# A minibinder on the strand and helix of a dihydrodipicolinate synthase family protein

A lysine set in a β-strand, between an isoleucine and an aspartate, marked the middle of the site. The target was a dihydrodipicolinate synthase family protein from Bacilli, possibly only one domain of it, and the binder had 74 residues. All structures and changes in binding described here were predicted by computation, and none was checked by measurement.

Target sequence: MLKEQFHIAVPTAFLEDESVDLDGTINHIRNLYKQGIRSVLVSGTTGEQHSLNLQEKMELLNRLEKEEELINEMEIIFGVSSVRQKKAEELAERIQETKIAGVMLGFPPYILPTQEEAVSYAKSILERSKKPTILYNNPKRTGFDLSVDSILELSKLELVLGIKDAGAKEKS

Starting binder: MRQIIIFKGNRTLSYDAEDTEAMIRFRKDGTVILSLKDEDDEVFRELGIYDVEAVEEGDERVLEFTPLREFDNQ

The binder's second strand lay alongside that lysine, K164, with binder A22, I24 and F26 making backbone hydrogen bonds to target D165, I163 and L161. Each design was built on the best so far, the incumbent, and compared with it.

## The flanks of the paired strands

The first design, E46->N, replaced a glutamate that touched and hydrogen-bonded to target Q5. It was predicted to be tolerated, with no gain, and the incumbent stayed. Asparagine kept the hydrogen bond, suggesting that a negative charge was unnecessary here.

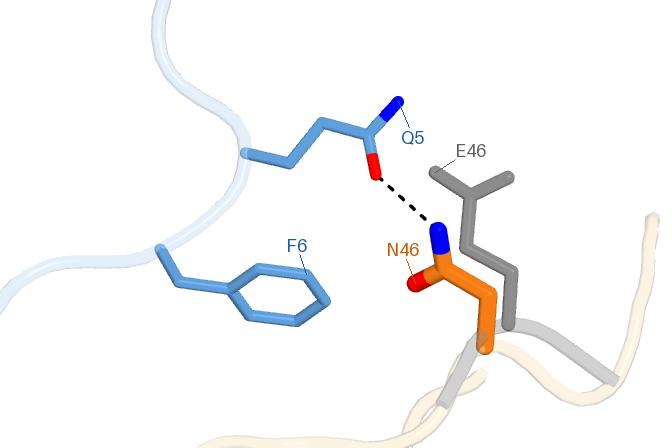
E46->N beside target Q5 and F6, with the old side chain gray, the new one orange and target residues blue. Throughout, dashed lines are the polar contacts of just the one model drawn; the discussion ignores those that don't recur across predictions.

S35->N/R61->T altered a serine resting on target F6 and an arginine that lay against target V148 and D149, forming a salt bridge with the latter. The pair was disfavored by the calculation. N35 only grazed target Q5, while T61 retained V148 but lost D149. The salt bridge from binder R2 to target D165 also vanished. Lost charge pairing may have mattered, but neither substitution was tested alone.

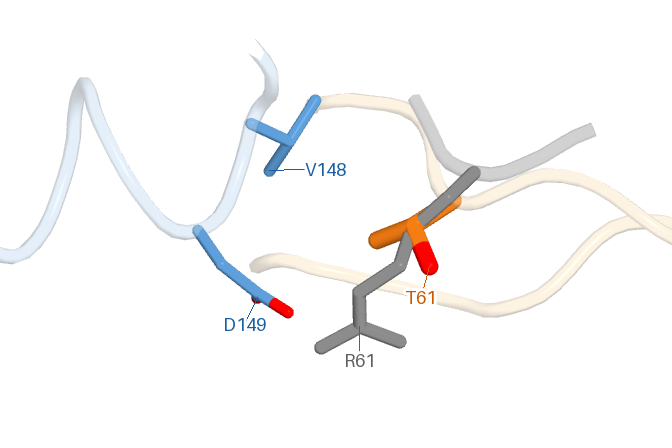
R61->T with target V148 and D149.

L63->E put a carboxylate in place of a leucine packed against V148 and L152 of the target helix. This design was a poorer predicted binder. The pose shifted, E63 ended up near the like-charged target D165, and binder R61 traded its salt bridge with target D149 for one with D145. The nonpolar helix face probably could not compensate for stripping water from a charge.

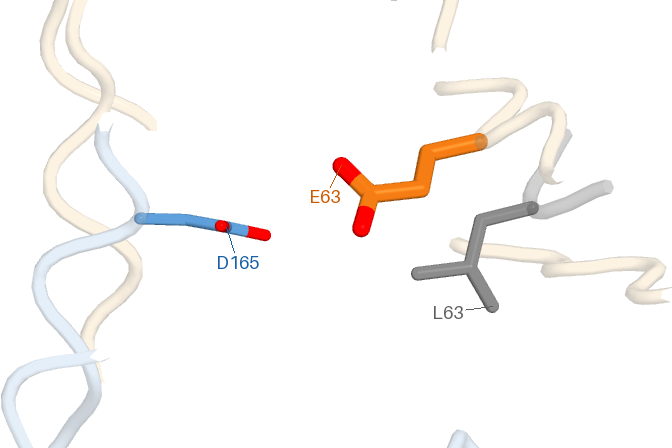
L63->E near target D165, with the old binder laid onto the new pose.

A17->I enlarged a loop residue that had just brushed target A168. The score was essentially unchanged, and alanine stayed. Isoleucine merely skimmed target D165 and G167, apparently finding little surface to cover.

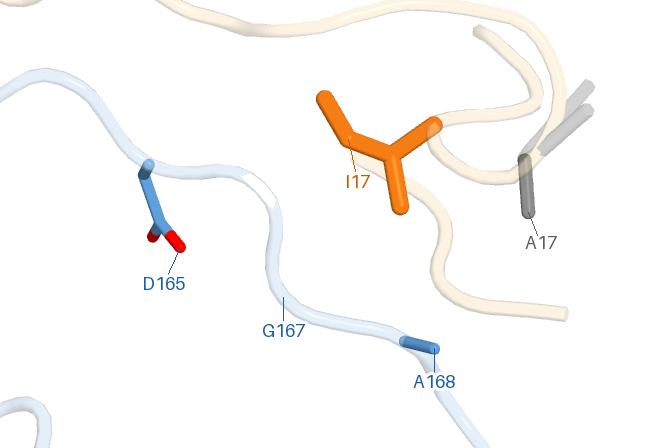
A17->I with target D165, G167 and A168.

## Between the target's helix and strand

F26->Y added a hydroxyl to a ring nestled among target I151, S155, V160, L161, G162 and I163. The substitution was predicted to be severely damaging. No reliable pose emerged, so the new contacts were unknown. A plausible explanation was that this largely nonpolar pocket offered the hydroxyl neither room nor a suitable hydrogen-bonding partner.

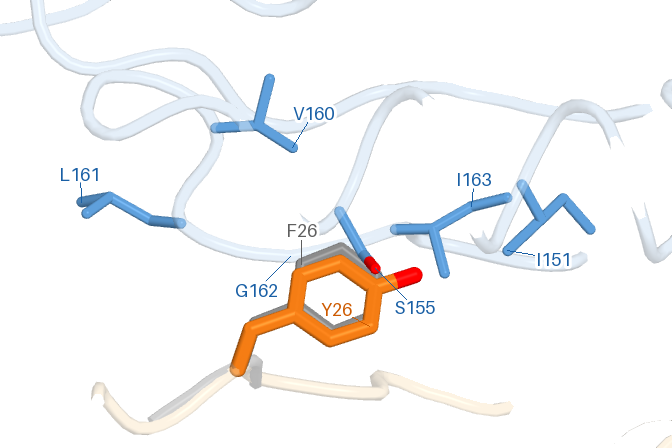
F26->Y with target I151, S155, V160, L161, G162 and I163.

R45->H/A54->M changed two peripheral residues, the arginine lightly touching target F6 and the alanine just reaching target V148, D149 and L152. The design was inferior by the score. H45 made no lasting contact, and M54 settled onto V148 and L152 while binder R61 lost touch with V148. Methionine may have competed for occupied surface, although the histidine could also have been responsible.

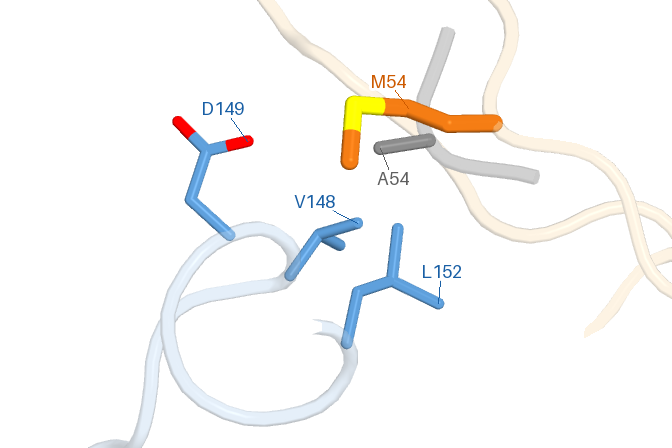
A54->M with target V148, D149 and L152.

R25->H exchanged an arginine in glancing contact with target Q5, L161 and G162. The calculation was indifferent, and the incumbent stood. Histidine still brushed L161 and G162, so this side chain seemed to contribute little in either form.

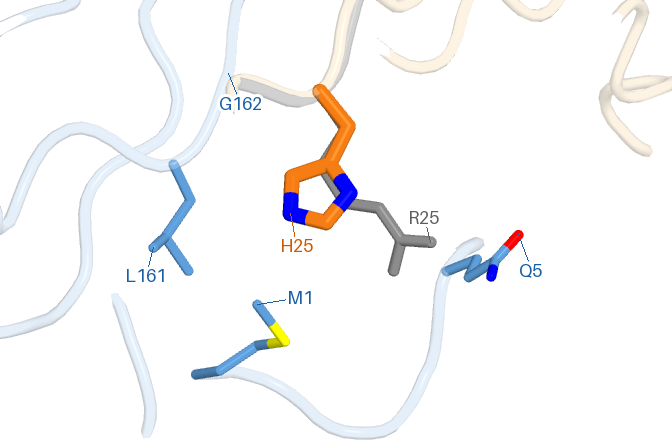
R25->H with target M1, Q5, L161 and G162.

L63->R placed a positive charge where leucine covered target V148 and L152. It was strongly disfavored by the calculation, and the complex could not be modelled with confidence. Since charges of both signs had fared badly, the likeliest requirement was a nonpolar side chain.

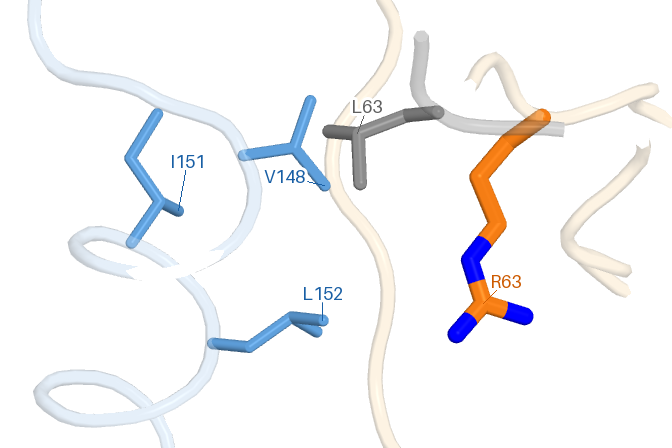
L63->R with target V148, I151 and L152.

## The central lysine and the loop beyond it

M23->F replaced a methionine lying on target I134 and K164. The design was a better predicted binder and became the incumbent. Phenylalanine kept both contacts and added target G162 and I163. A broad, rigid ring probably covered the strand more fully, helped by the fact that a lysine's hydrocarbon stem can serve as nonpolar surface.

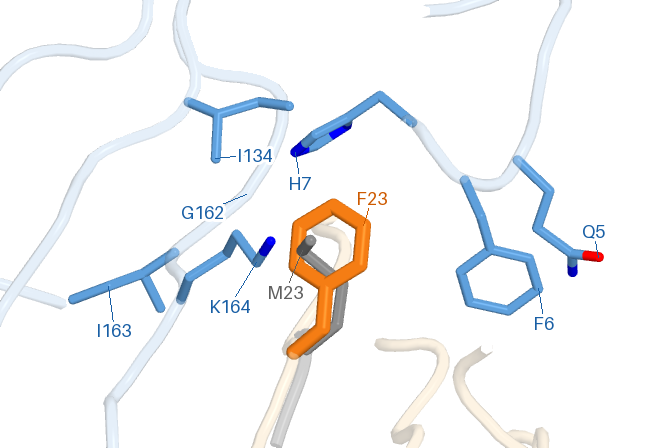
M23->F with target Q5, F6, H7, I134, G162, I163 and K164.

M1->E changed the binder's first residue, which had touched target K169 at the start but had no persistent contact in the new incumbent. It was predicted to be neutral and was not kept. Glutamate barely reached K169 and formed no salt bridge, perhaps because the chain end was too mobile.

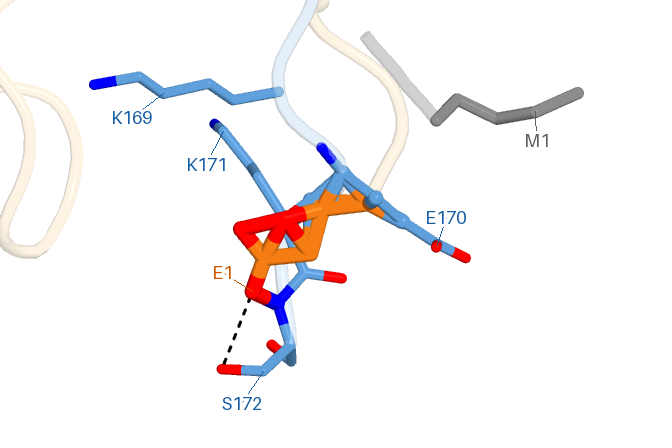
M1->E with target K169, E170, K171 and S172.

F23->M/R61->T removed the ring from target I134, G162, I163 and K164, together with the arginine that met target V148 and D149. The design was a much poorer predicted binder. M23 held only I134 and K164, T61 held only V148, and binder F26 lost target I151. Undoing the earlier gain at position 23 presumably explained part of the decline, and the missing salt bridge may have added to it.

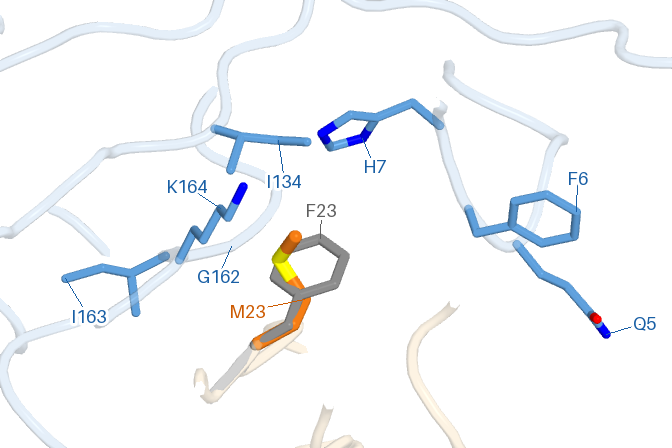
F23->M with target Q5, F6, H7, I134, G162, I163 and K164.

D19->L replaced a loop aspartate that had no stable contact with the target. The substitution was predicted to be advantageous and was carried forward. Leucine rested on target A168 and K169. Binder I5 gained backbone hydrogen bonds to target K169 and K171, and binder I6 met K171, although binder F23 lost target G162. The nonpolar side chain may have helped the target's loop settle along the binder's first strand.

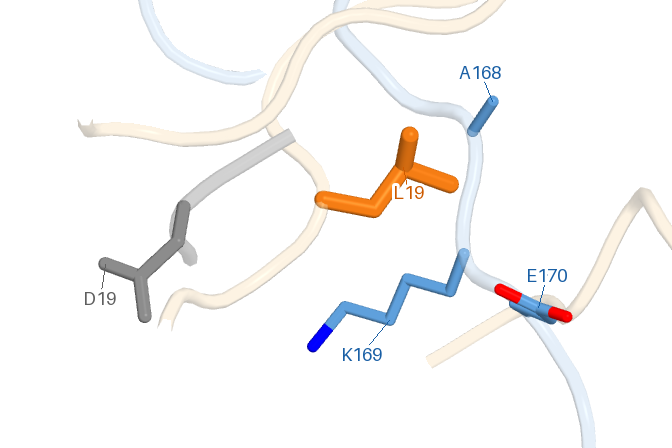
D19->L with target A168, K169 and E170, the old binder laid onto the new pose.

E57->D shortened a glutamate that leaned on target K171. The design was about level by the score, so glutamate remained. Aspartate kept the contact and formed a salt bridge with K171, but a charge pair exposed to water often yields little net benefit, which may have been the case here.

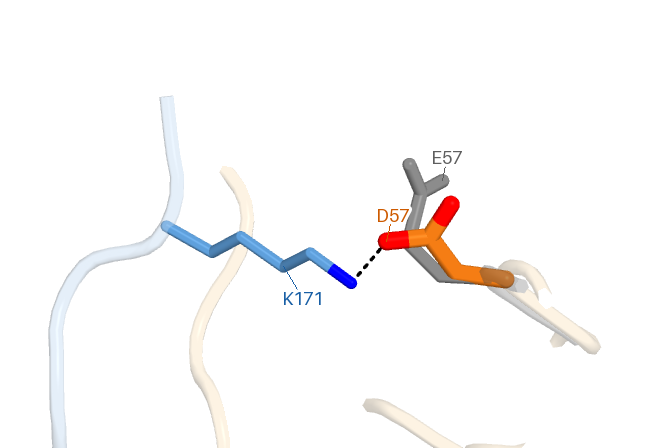
E57->D with target K171.

I6->K/L19->I altered the isoleucine against target K171 and the leucine against target A168 and K169. The combination was favored by the calculation and became the incumbent. K6 had no steady partner, and I19 only brushed A168 and K169, so the local contacts did not explain the gain. Binder R2, however, now touched target P139, formed a salt bridge with D165 and hydrogen-bonded to the backbone of A166. The benefit may have been indirect, and it could not be assigned to either substitution.

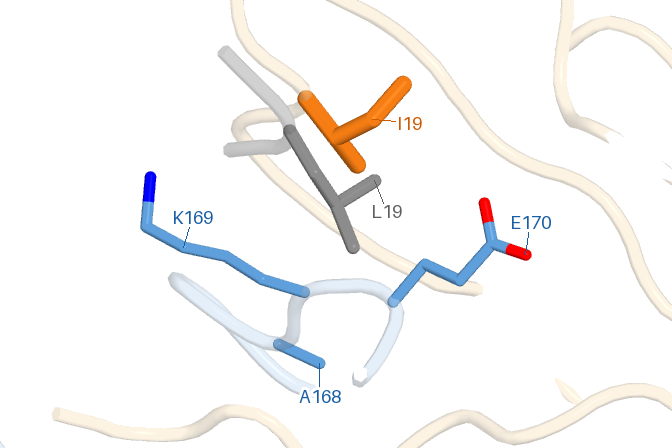
L19->I with target A168, K169 and E170.

F23->G removed a side chain that by then covered target F6, I134, I163 and K164. The design was inferior by the score and was discarded. Glycine scarcely touched I163, and binder R2 lost its hydrogen bond to target A166. As with methionine, less coverage was the likely cost, and glycine may also have loosened the strand.

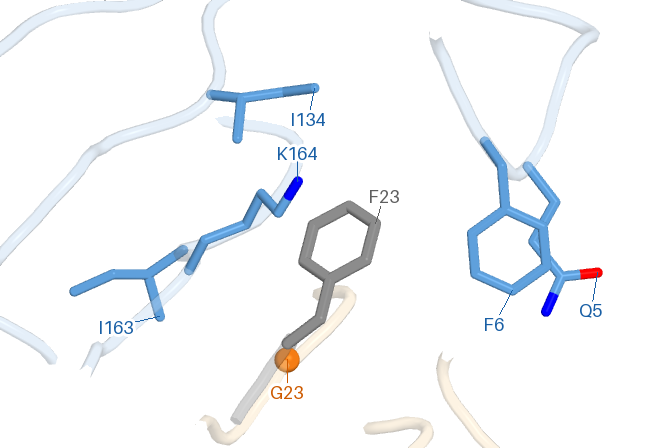
F23->G with target Q5, F6, I134, I163 and K164.

## The interface as a whole

The best design carried I6->K/D19->I/M23->F relative to the start. It was a far better predicted binder, with a confidently modelled interface.

Final binder: MRQIIKFKGNRTLSYDAEITEAFIRFRKDGTVILSLKDEDDEVFRELGIYDVEAVEEGDERVLEFTPLREFDNQ

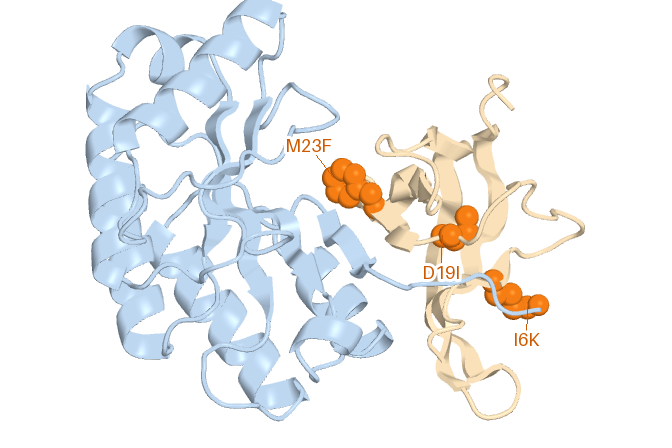
The whole final complex, with the target pale blue, the binder pale orange and side chains that differ from the start as orange spheres.

The predictions favored a binder that paired backbones with the target at two places: binder A22, I24 and F26 along target L161 to D165, and binder R2, I4 and I5 along target K169 to K171. The clearest side-chain preferences were phenylalanine at binder position 23, over target I134 and K164; phenylalanine at 26, in the pocket between helix and strand; and leucine at 63, on target V148 and L152. An aliphatic residue was favored over aspartate at 19.

Around this core, binder R2 paired with target D145 and D165, and binder R61 with target D149. Both looked worth keeping, although neither was tested in isolation. Binder positions 1, 17, 25, 46 and 57 tolerated the substitutions tried without gaining from them. The predictions argued against a hydroxyl on the ring at 26, a charge of either sign at 63, and a smaller side chain at 23.